Client: My target is a bacterial methylated-DNA--[protein]-cysteine S-methyltransferase: MNQKLTFNRRCYRLLSQVPAGRVTTYKALAEALGTKAYRAVGRAMNQNPNPIQVPCHRVVNADGHLGGYAFGLERKQQLLEAEGLEIRSGKIQDFKSKLHPLV

My starting minibinder is: QRRRLPARERRRLVDRLVREVDDERGAFRAAKVIMALGDDEAFLRELREALERRGGEDARNAATLAEVFIRLARRQ

Backbone model:
């Protein structure tokens, strides 16, 4: 493929590494892309046209709180709970053990 | 229990979403509607079936999303 990847497509490619039952953070995505543009990562998540194939629901805040979701936090929590995560008061339990490193 | 779309309105919305699904904007719109109506199992089933008949990558992706919410709705 000879096309340049847009910033959003680069985000989605990295995010596709994160399996069900694991999460990453806006900070980790930004760092993997070589940037501190955390808001641009957030916008990429909000513009995701393929929410299951590109698992933007698995991107959370660095402290383990869910943060936002283009389709509402109720849906984000439902998806994460279906994948085996436990969430109490908007925060993933055992958060550090659920982090998936980006390469 | 959440309110469900009347059958005539459901069919019109399904037909519109299927007609529009074949580009990125239409795919995003379908995802928004699927998640907004994620508790309306009748809608989700009719949409998933229509998307499967439609075929194509965008339609299959949207059908997969609808199936996720069909399964989640059954757990209630």
């Amino acid at each position: 493929m000879n096309q340049k990847l847009t910033f959003n497509r680069r985000c989605y490619r990295l995010l596709s590494q994160v399996p069900a039952g694991r999460v990453t953070t806006y900070k980790a995505l930004a760092e993997a892309l070589g940037t501190k543009a955390y808001r641009a990562v957030g916008r990429a998540m909000n513009q995701n046209p393929n929410p299951i194939q590109v698992p933007c629901h698995r991107v959370v805040n660095a402290d383990g709180h869910l943060g936002g979701y283009a389709f509402g936090l109720e849906r984000k929590q439902q998806l994460l709970e279906a994948e085996g995560l436990e969430i109490r008061s908007g925060k993933i339990q055992d958060f550090k053990s659920k982090l998936h490193p980006l390469v | 229990q959440r309110r469900r779309l009347p059958a005539r309105e459901r069919r019109r919305l399904v037909d519109r979403l299927v007609r529009e699904v074949d580009d990125e904007r239409g795919a995003f719109r379908a995802a928004k509607v699927i998640m907004a109506l994620g508790d309306d199992e009748a809608f989700l089933r009719e949409l998933r079936e229509a998307l499967e008949r439609r075929g194509g990558e965008d339609a299959r992706n949207a059908a997969t999303l609808a199936e996720v919410f069909i399964r989640l709705a059954r757990r209630q």

Where do they meet?

Consultant: On binder helix 2, F28, A31 and M35 cover a patch around the target's P49, P51 and F71, and the binder's D39 pairs with target R75. On helix 4, N61 hydrogen-bonds to target N50 and Q53, while L65 and V68 rest against target I52. All structures and outcomes here are computed, with no experiment behind them.

Client: How does predicted affinity change with the binder edits R2E/M35S/N61I?

Consultant: It falls, and the variant has no reliable pose. Serine probably cannot fill M35's space among target P51, Y69, F71 and R75, and isoleucine cannot make N61's hydrogen bonds. Binder R2 has no lasting contact to lose.

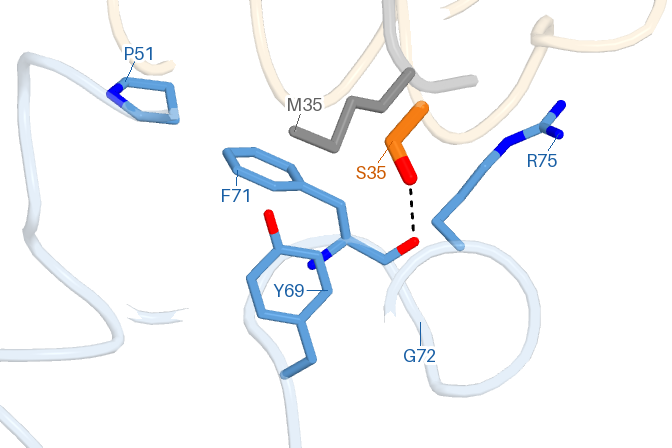
M35S beside target P51, Y69, F71 and R75, with the old side chain gray, the new one orange and target residues blue. Each close-up shows one of several predicted models, with close polar atoms joined by dashes; the description keeps to bonds found in a majority of the models.

Client: Rate E24F/K32Y/G38Q: helps, hurts, or neutral?

Consultant: It hurts predicted binding badly. In the baseline, E24 lies against target P49, K32 against target F71, and G38 grazes target R75. Bulkier residues may crowd these edges, but no dependable pose shows it.

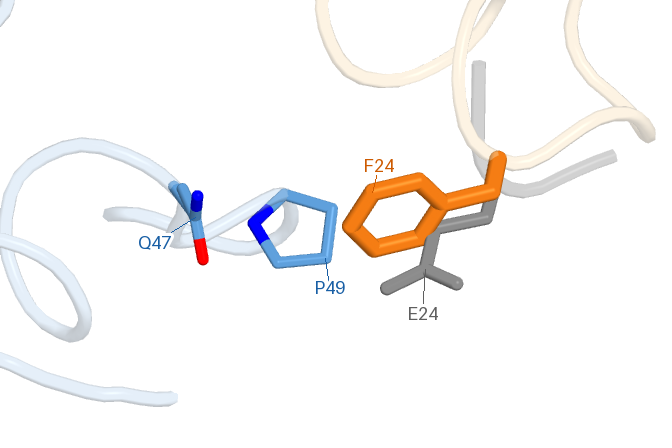
E24F near target Q47 and P49, overlaid on the baseline pose.

Client: Would L37N/L65M/V68I hold the target more firmly?

Consultant: No, less firmly, by prediction. Binder position 65 keeps target I52 but loses P51, and 68 trades target I52 for L79. Position 37 stops brushing target R75, and N61 stops packing against target Q53. The fit along that target loop seems to loosen.

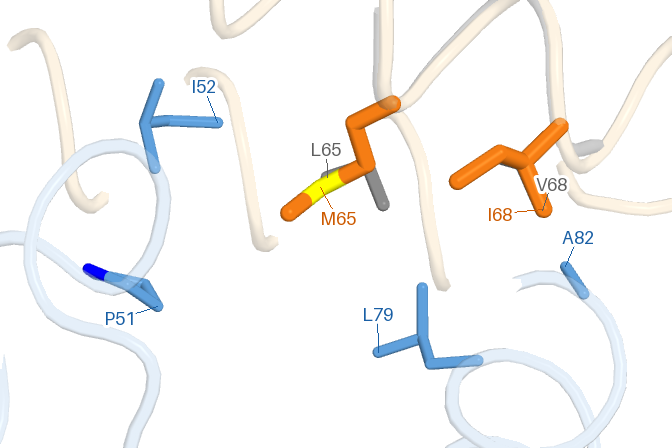
L65M/V68I near target P51, I52 and L79, with the old binder overlaid on the new pose.

Client: How does E24D/M35F/G38A look for binding?

Consultant: Very promising: predicted binding improves greatly, and this becomes the baseline. F35 keeps methionine's contacts, including the backbone hydrogen bond to target R75, and also reaches target L79. A rigid ring plausibly fills this largely hydrophobic hollow better. D24 and A38 retain their predecessors' contacts, though either may contribute.

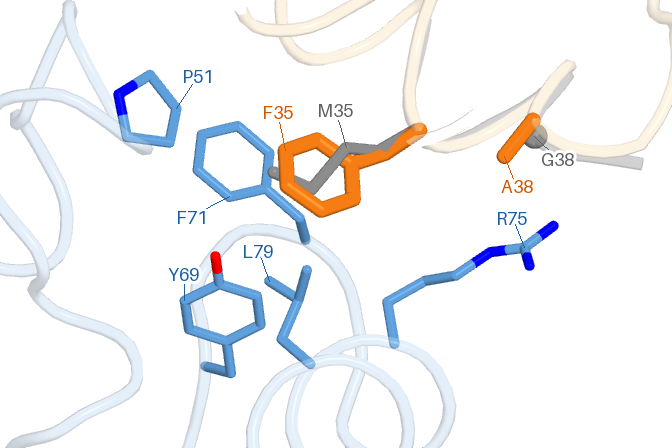
M35F/G38A with target P51, Y69, F71, R75 and L79.

Client: What happens to predicted affinity with A36Y/D58Y/N61D?

Consultant: It falls sharply, with no trustworthy pose. Binder A36 and D58 only skim target R75 and N50, respectively, and tyrosines may not fit there. Aspartate at 61 replaces an amide bonded to target N50 and Q53 with a charged group that cannot donate hydrogen bonds.

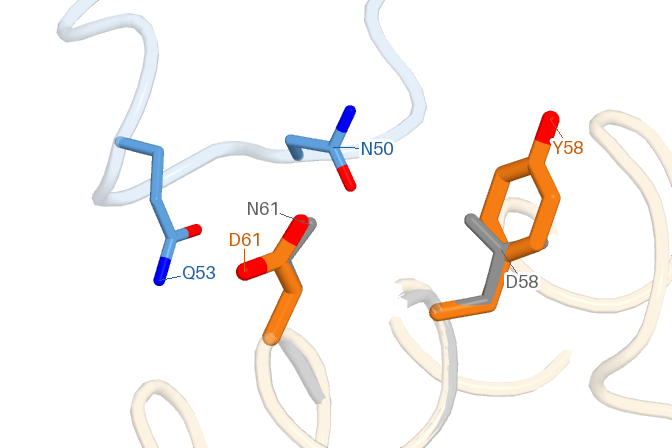
N61D/D58Y near target N50 and Q53, overlaid on the baseline pose.

Client: Does D24P/A27I/N61A help or hurt?

Consultant: It hurts in the model, and the binder shifts. I27 reaches target N50 and I52, but P24 leaves target P49, and A61 touches target Q53 without the former hydrogen bonds. Binder F28 trades target Q47 and N48 for P51, while A31 trades target F71 for I52. The new contacts apparently don't repay the losses.

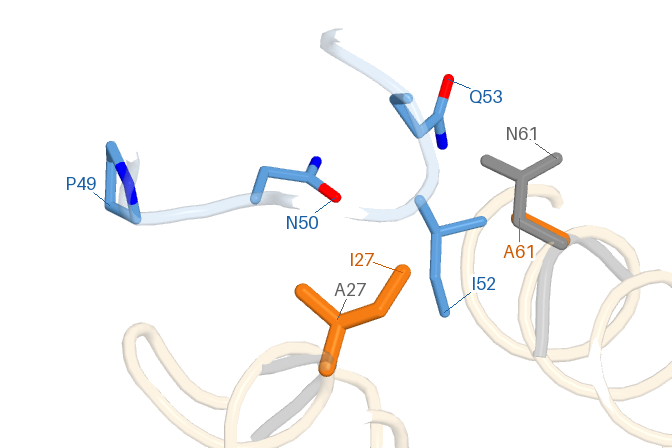
N61A/A27I near target P49, N50, I52 and Q53, with the old binder overlaid on the new pose.

Client: Would A31D/A38R/D39N give a firmer hold?

Consultant: No, a much weaker one is predicted, without a settled pose. Binder A31 nestles against target P51 and F71, where aspartate would probably bury a charge. D39N removes the charge that pairs with target R75, and A38R could repel that same arginine.

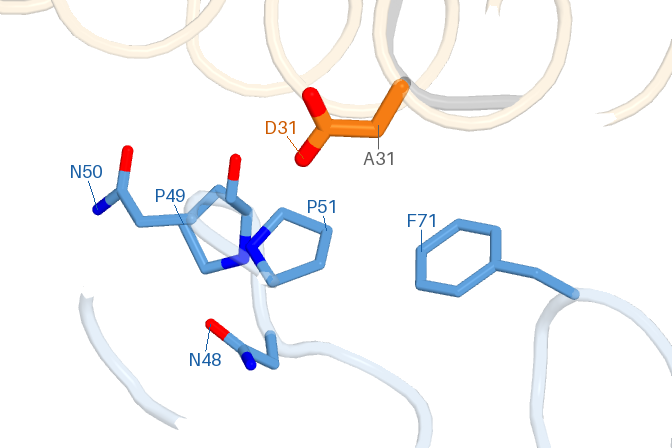
A31D near target P49, P51 and F71, overlaid on the baseline pose.

Client: How does F35I/A38Y look?

Consultant: Very poor; predicted binding deteriorates steeply and placement becomes uncertain. Isoleucine is hydrophobic but short and branched, so it probably cannot span target P51 to L79 as F35 does. Tyrosine at 38 may also crowd target R75.

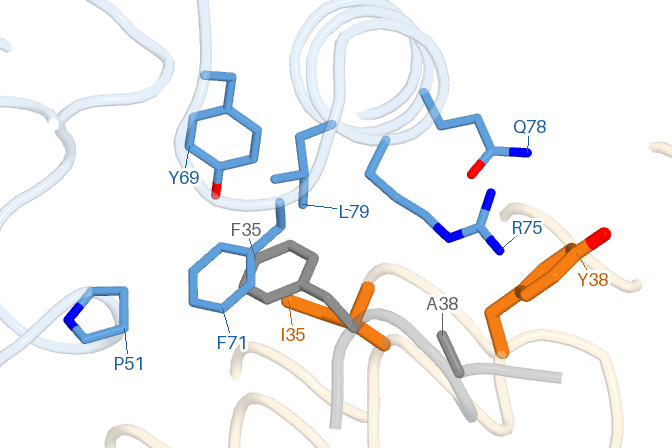
F35I/A38Y with target P51, F71, R75, Q78 and L79.

Client: Describe the change in predicted affinity from F35L/A38R/D58S.

Consultant: It drops a long way, with no credible pose. Leucine lacks the flat face F35 offers the hollow by target Y69 and F71. That may matter, but the variant also adds positive charge near target R75 and alters a glancing contact with target N50.

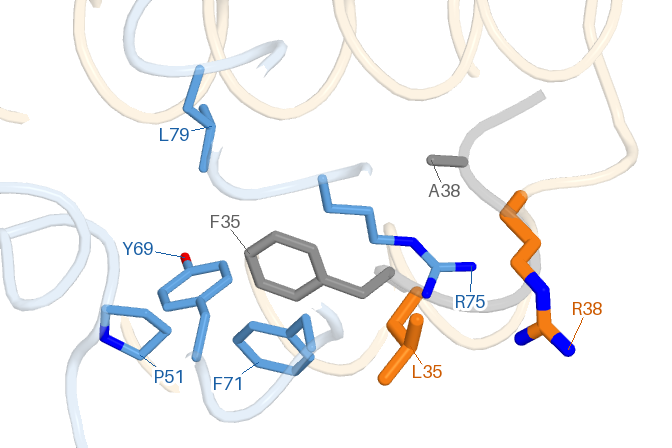
F35L/A38R with target P51, Y69, F71, R75 and L79.

Client: How would you rate D24N/L65F?

Consultant: It hurts predicted binding. N24 swaps packing against target P49 for a hydrogen bond to N50, and F65 swaps target P51 for L79. The binder shifts, gaining contacts such as V68 with target A82, but F28 leaves target Q47 and N48, and A31 leaves target F71. The shift resembles that with D24P/A27I/N61A, suggesting helix 2 sits better where it starts.

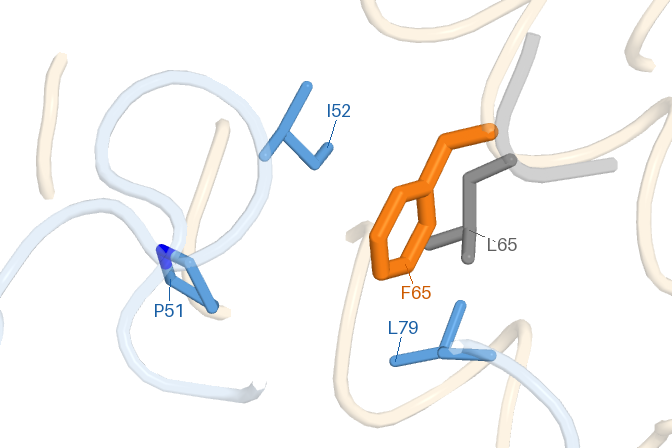
L65F near target P51, I52 and L79, with the old binder overlaid on the new pose.

Client: With N61F/V68L, would the grip be firmer?

Consultant: No, it is expected to be far weaker, and no clear pose emerges. Phenylalanine cannot reproduce N61's hydrogen bonds to target N50 and Q53, and leucine may fit target I52 less neatly than V68.

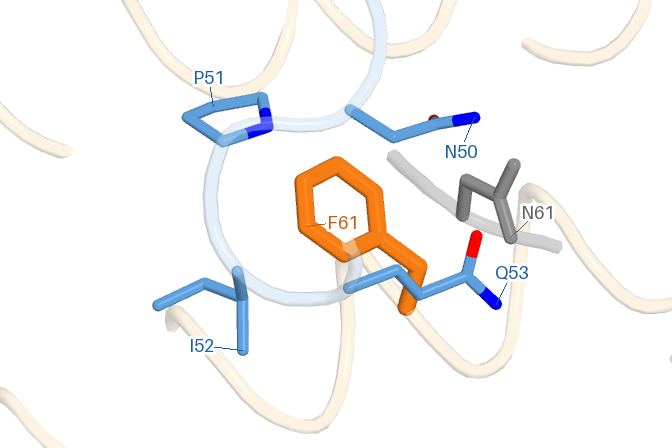
N61F with target N50, P51, I52 and Q53.

Client: What is the outlook for F35E/N61L?

Consultant: Very poor; modelled binding deteriorates greatly, leaving the pose unresolved. The chemistry looks reversed at both sites: a charge where F35 meets the target's hydrophobic hollow, and a hydrocarbon where N61 meets its amides.

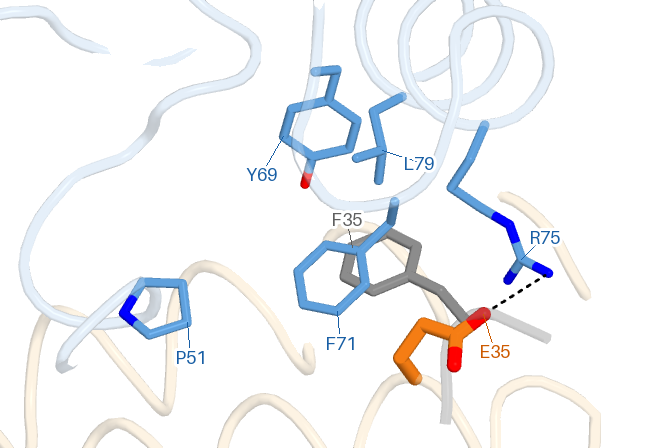
F35E with target P51, Y69, F71, R75 and L79.

Client: Where does predicted affinity go with A38R/N61A?

Consultant: Far down, with no reliable placement. Alanine gives up N61's side-chain bonds to target N50 and Q53, and arginine again lands near target R75. Repulsion there would fit all three variants containing A38R, but none isolates it.

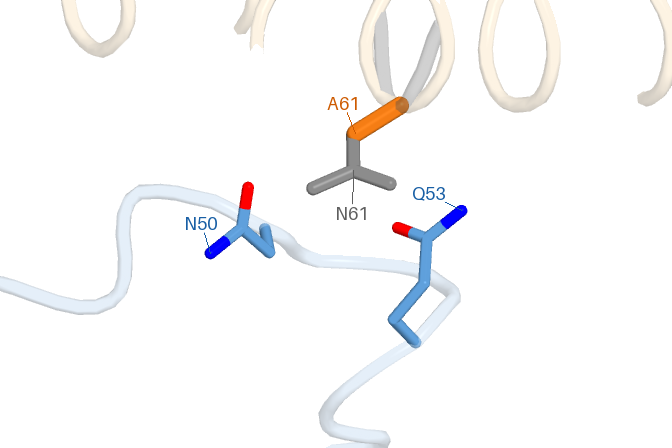
N61A near target N50 and Q53, overlaid on the baseline pose.

Client: Is A27E/A31G/F35S helpful, harmful or neutral?

Consultant: Very harmful to predicted binding, and the pose is uncertain. Shrinking A31 and F35 probably strips packing from target P51 and F71. Glycine can also destabilize a helix, and E27 brings charge near target P49.

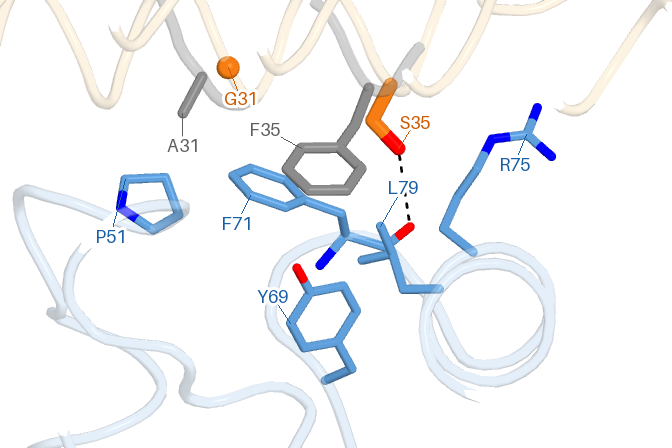
F35S/A31G with target P51, Y69, F71, R75 and L79.

Client: Would D58Q/T64Q hold on more firmly?

Consultant: Yes, more firmly in the prediction, so both edits join the baseline. Where the old residues hardly reach the target, Q58 hydrogen-bonds to target N50 and Q64 to target Q53. Glutamine's length likely brings its amide within range. Binder N61 loses its hydrogen bond to target N50 but gains a backbone one to Q53.

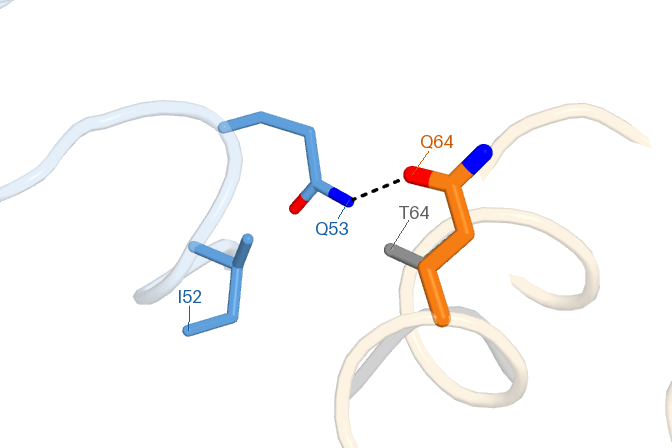
T64Q with target I52 and Q53.

Client: How does V33A/F69W/R71E look for binding?

Consultant: Promising: predicted binding improves, and these edits are kept too. Binder W69 meets target R75, Q78 and L79 just as phenylalanine does, perhaps covering them more fully. Binder positions 33 and 71 have no persistent contact before or after, and L72 loses target Q78, so the contacts don't explain the gain.

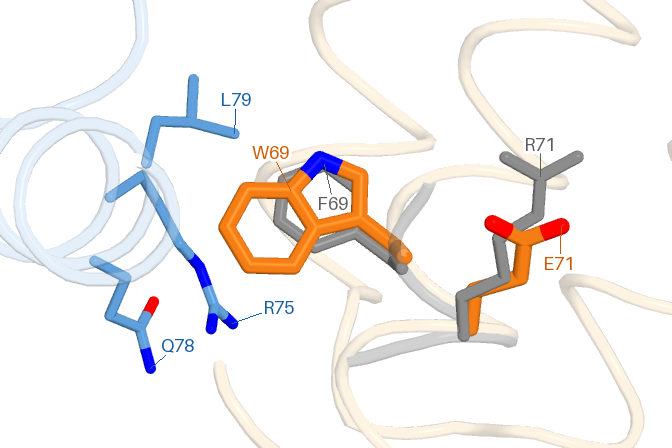
F69W/R71E with target R75, Q78 and L79.

Client: Which design comes out best?

Consultant: The one combining E24D/M35F/G38A, D58Q/T64Q and V33A/F69W/R71E, with a confidently modelled interface and far better predicted binding than the start: QRRRLPARERRRLVDRLVREVDDDRGAFRAAKAIFALADDEAFLRELREALERRGGEQARNAAQLAEVWIELARRQ

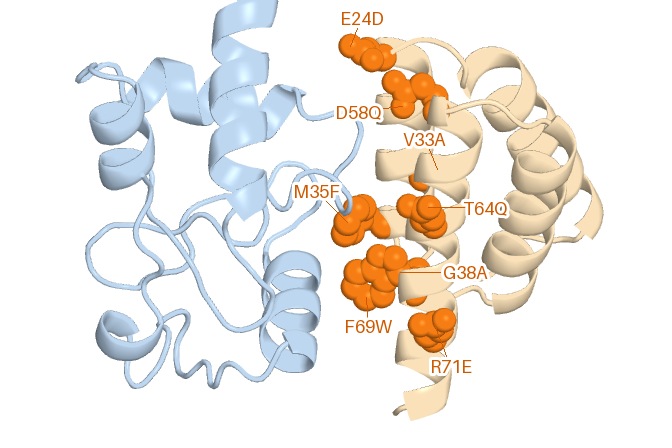
The final complex, with the target pale blue, the binder pale orange and side chains that differ from the start as orange spheres.

Client: So what does this target want from a binder?

Consultant: The predictions favor phenylalanine at binder position 35, among target P51, Y69, F71, R75 and L79, supported by aromatic F28, small A31 and a large ring at 69. They favor keeping L65 and V68 against target I52, and acidic D39 beside target R75. Facing target N50 and Q53, they favor neutral amides at 58, 61 and 64.

They disfavor variants with nonaromatic replacements for F35, charge at 31, bulky residues at 38, no amide at 61, or a shift that pulls F28 and A31 from their seats. Because the edits come in groups, each single-position preference remains an inference.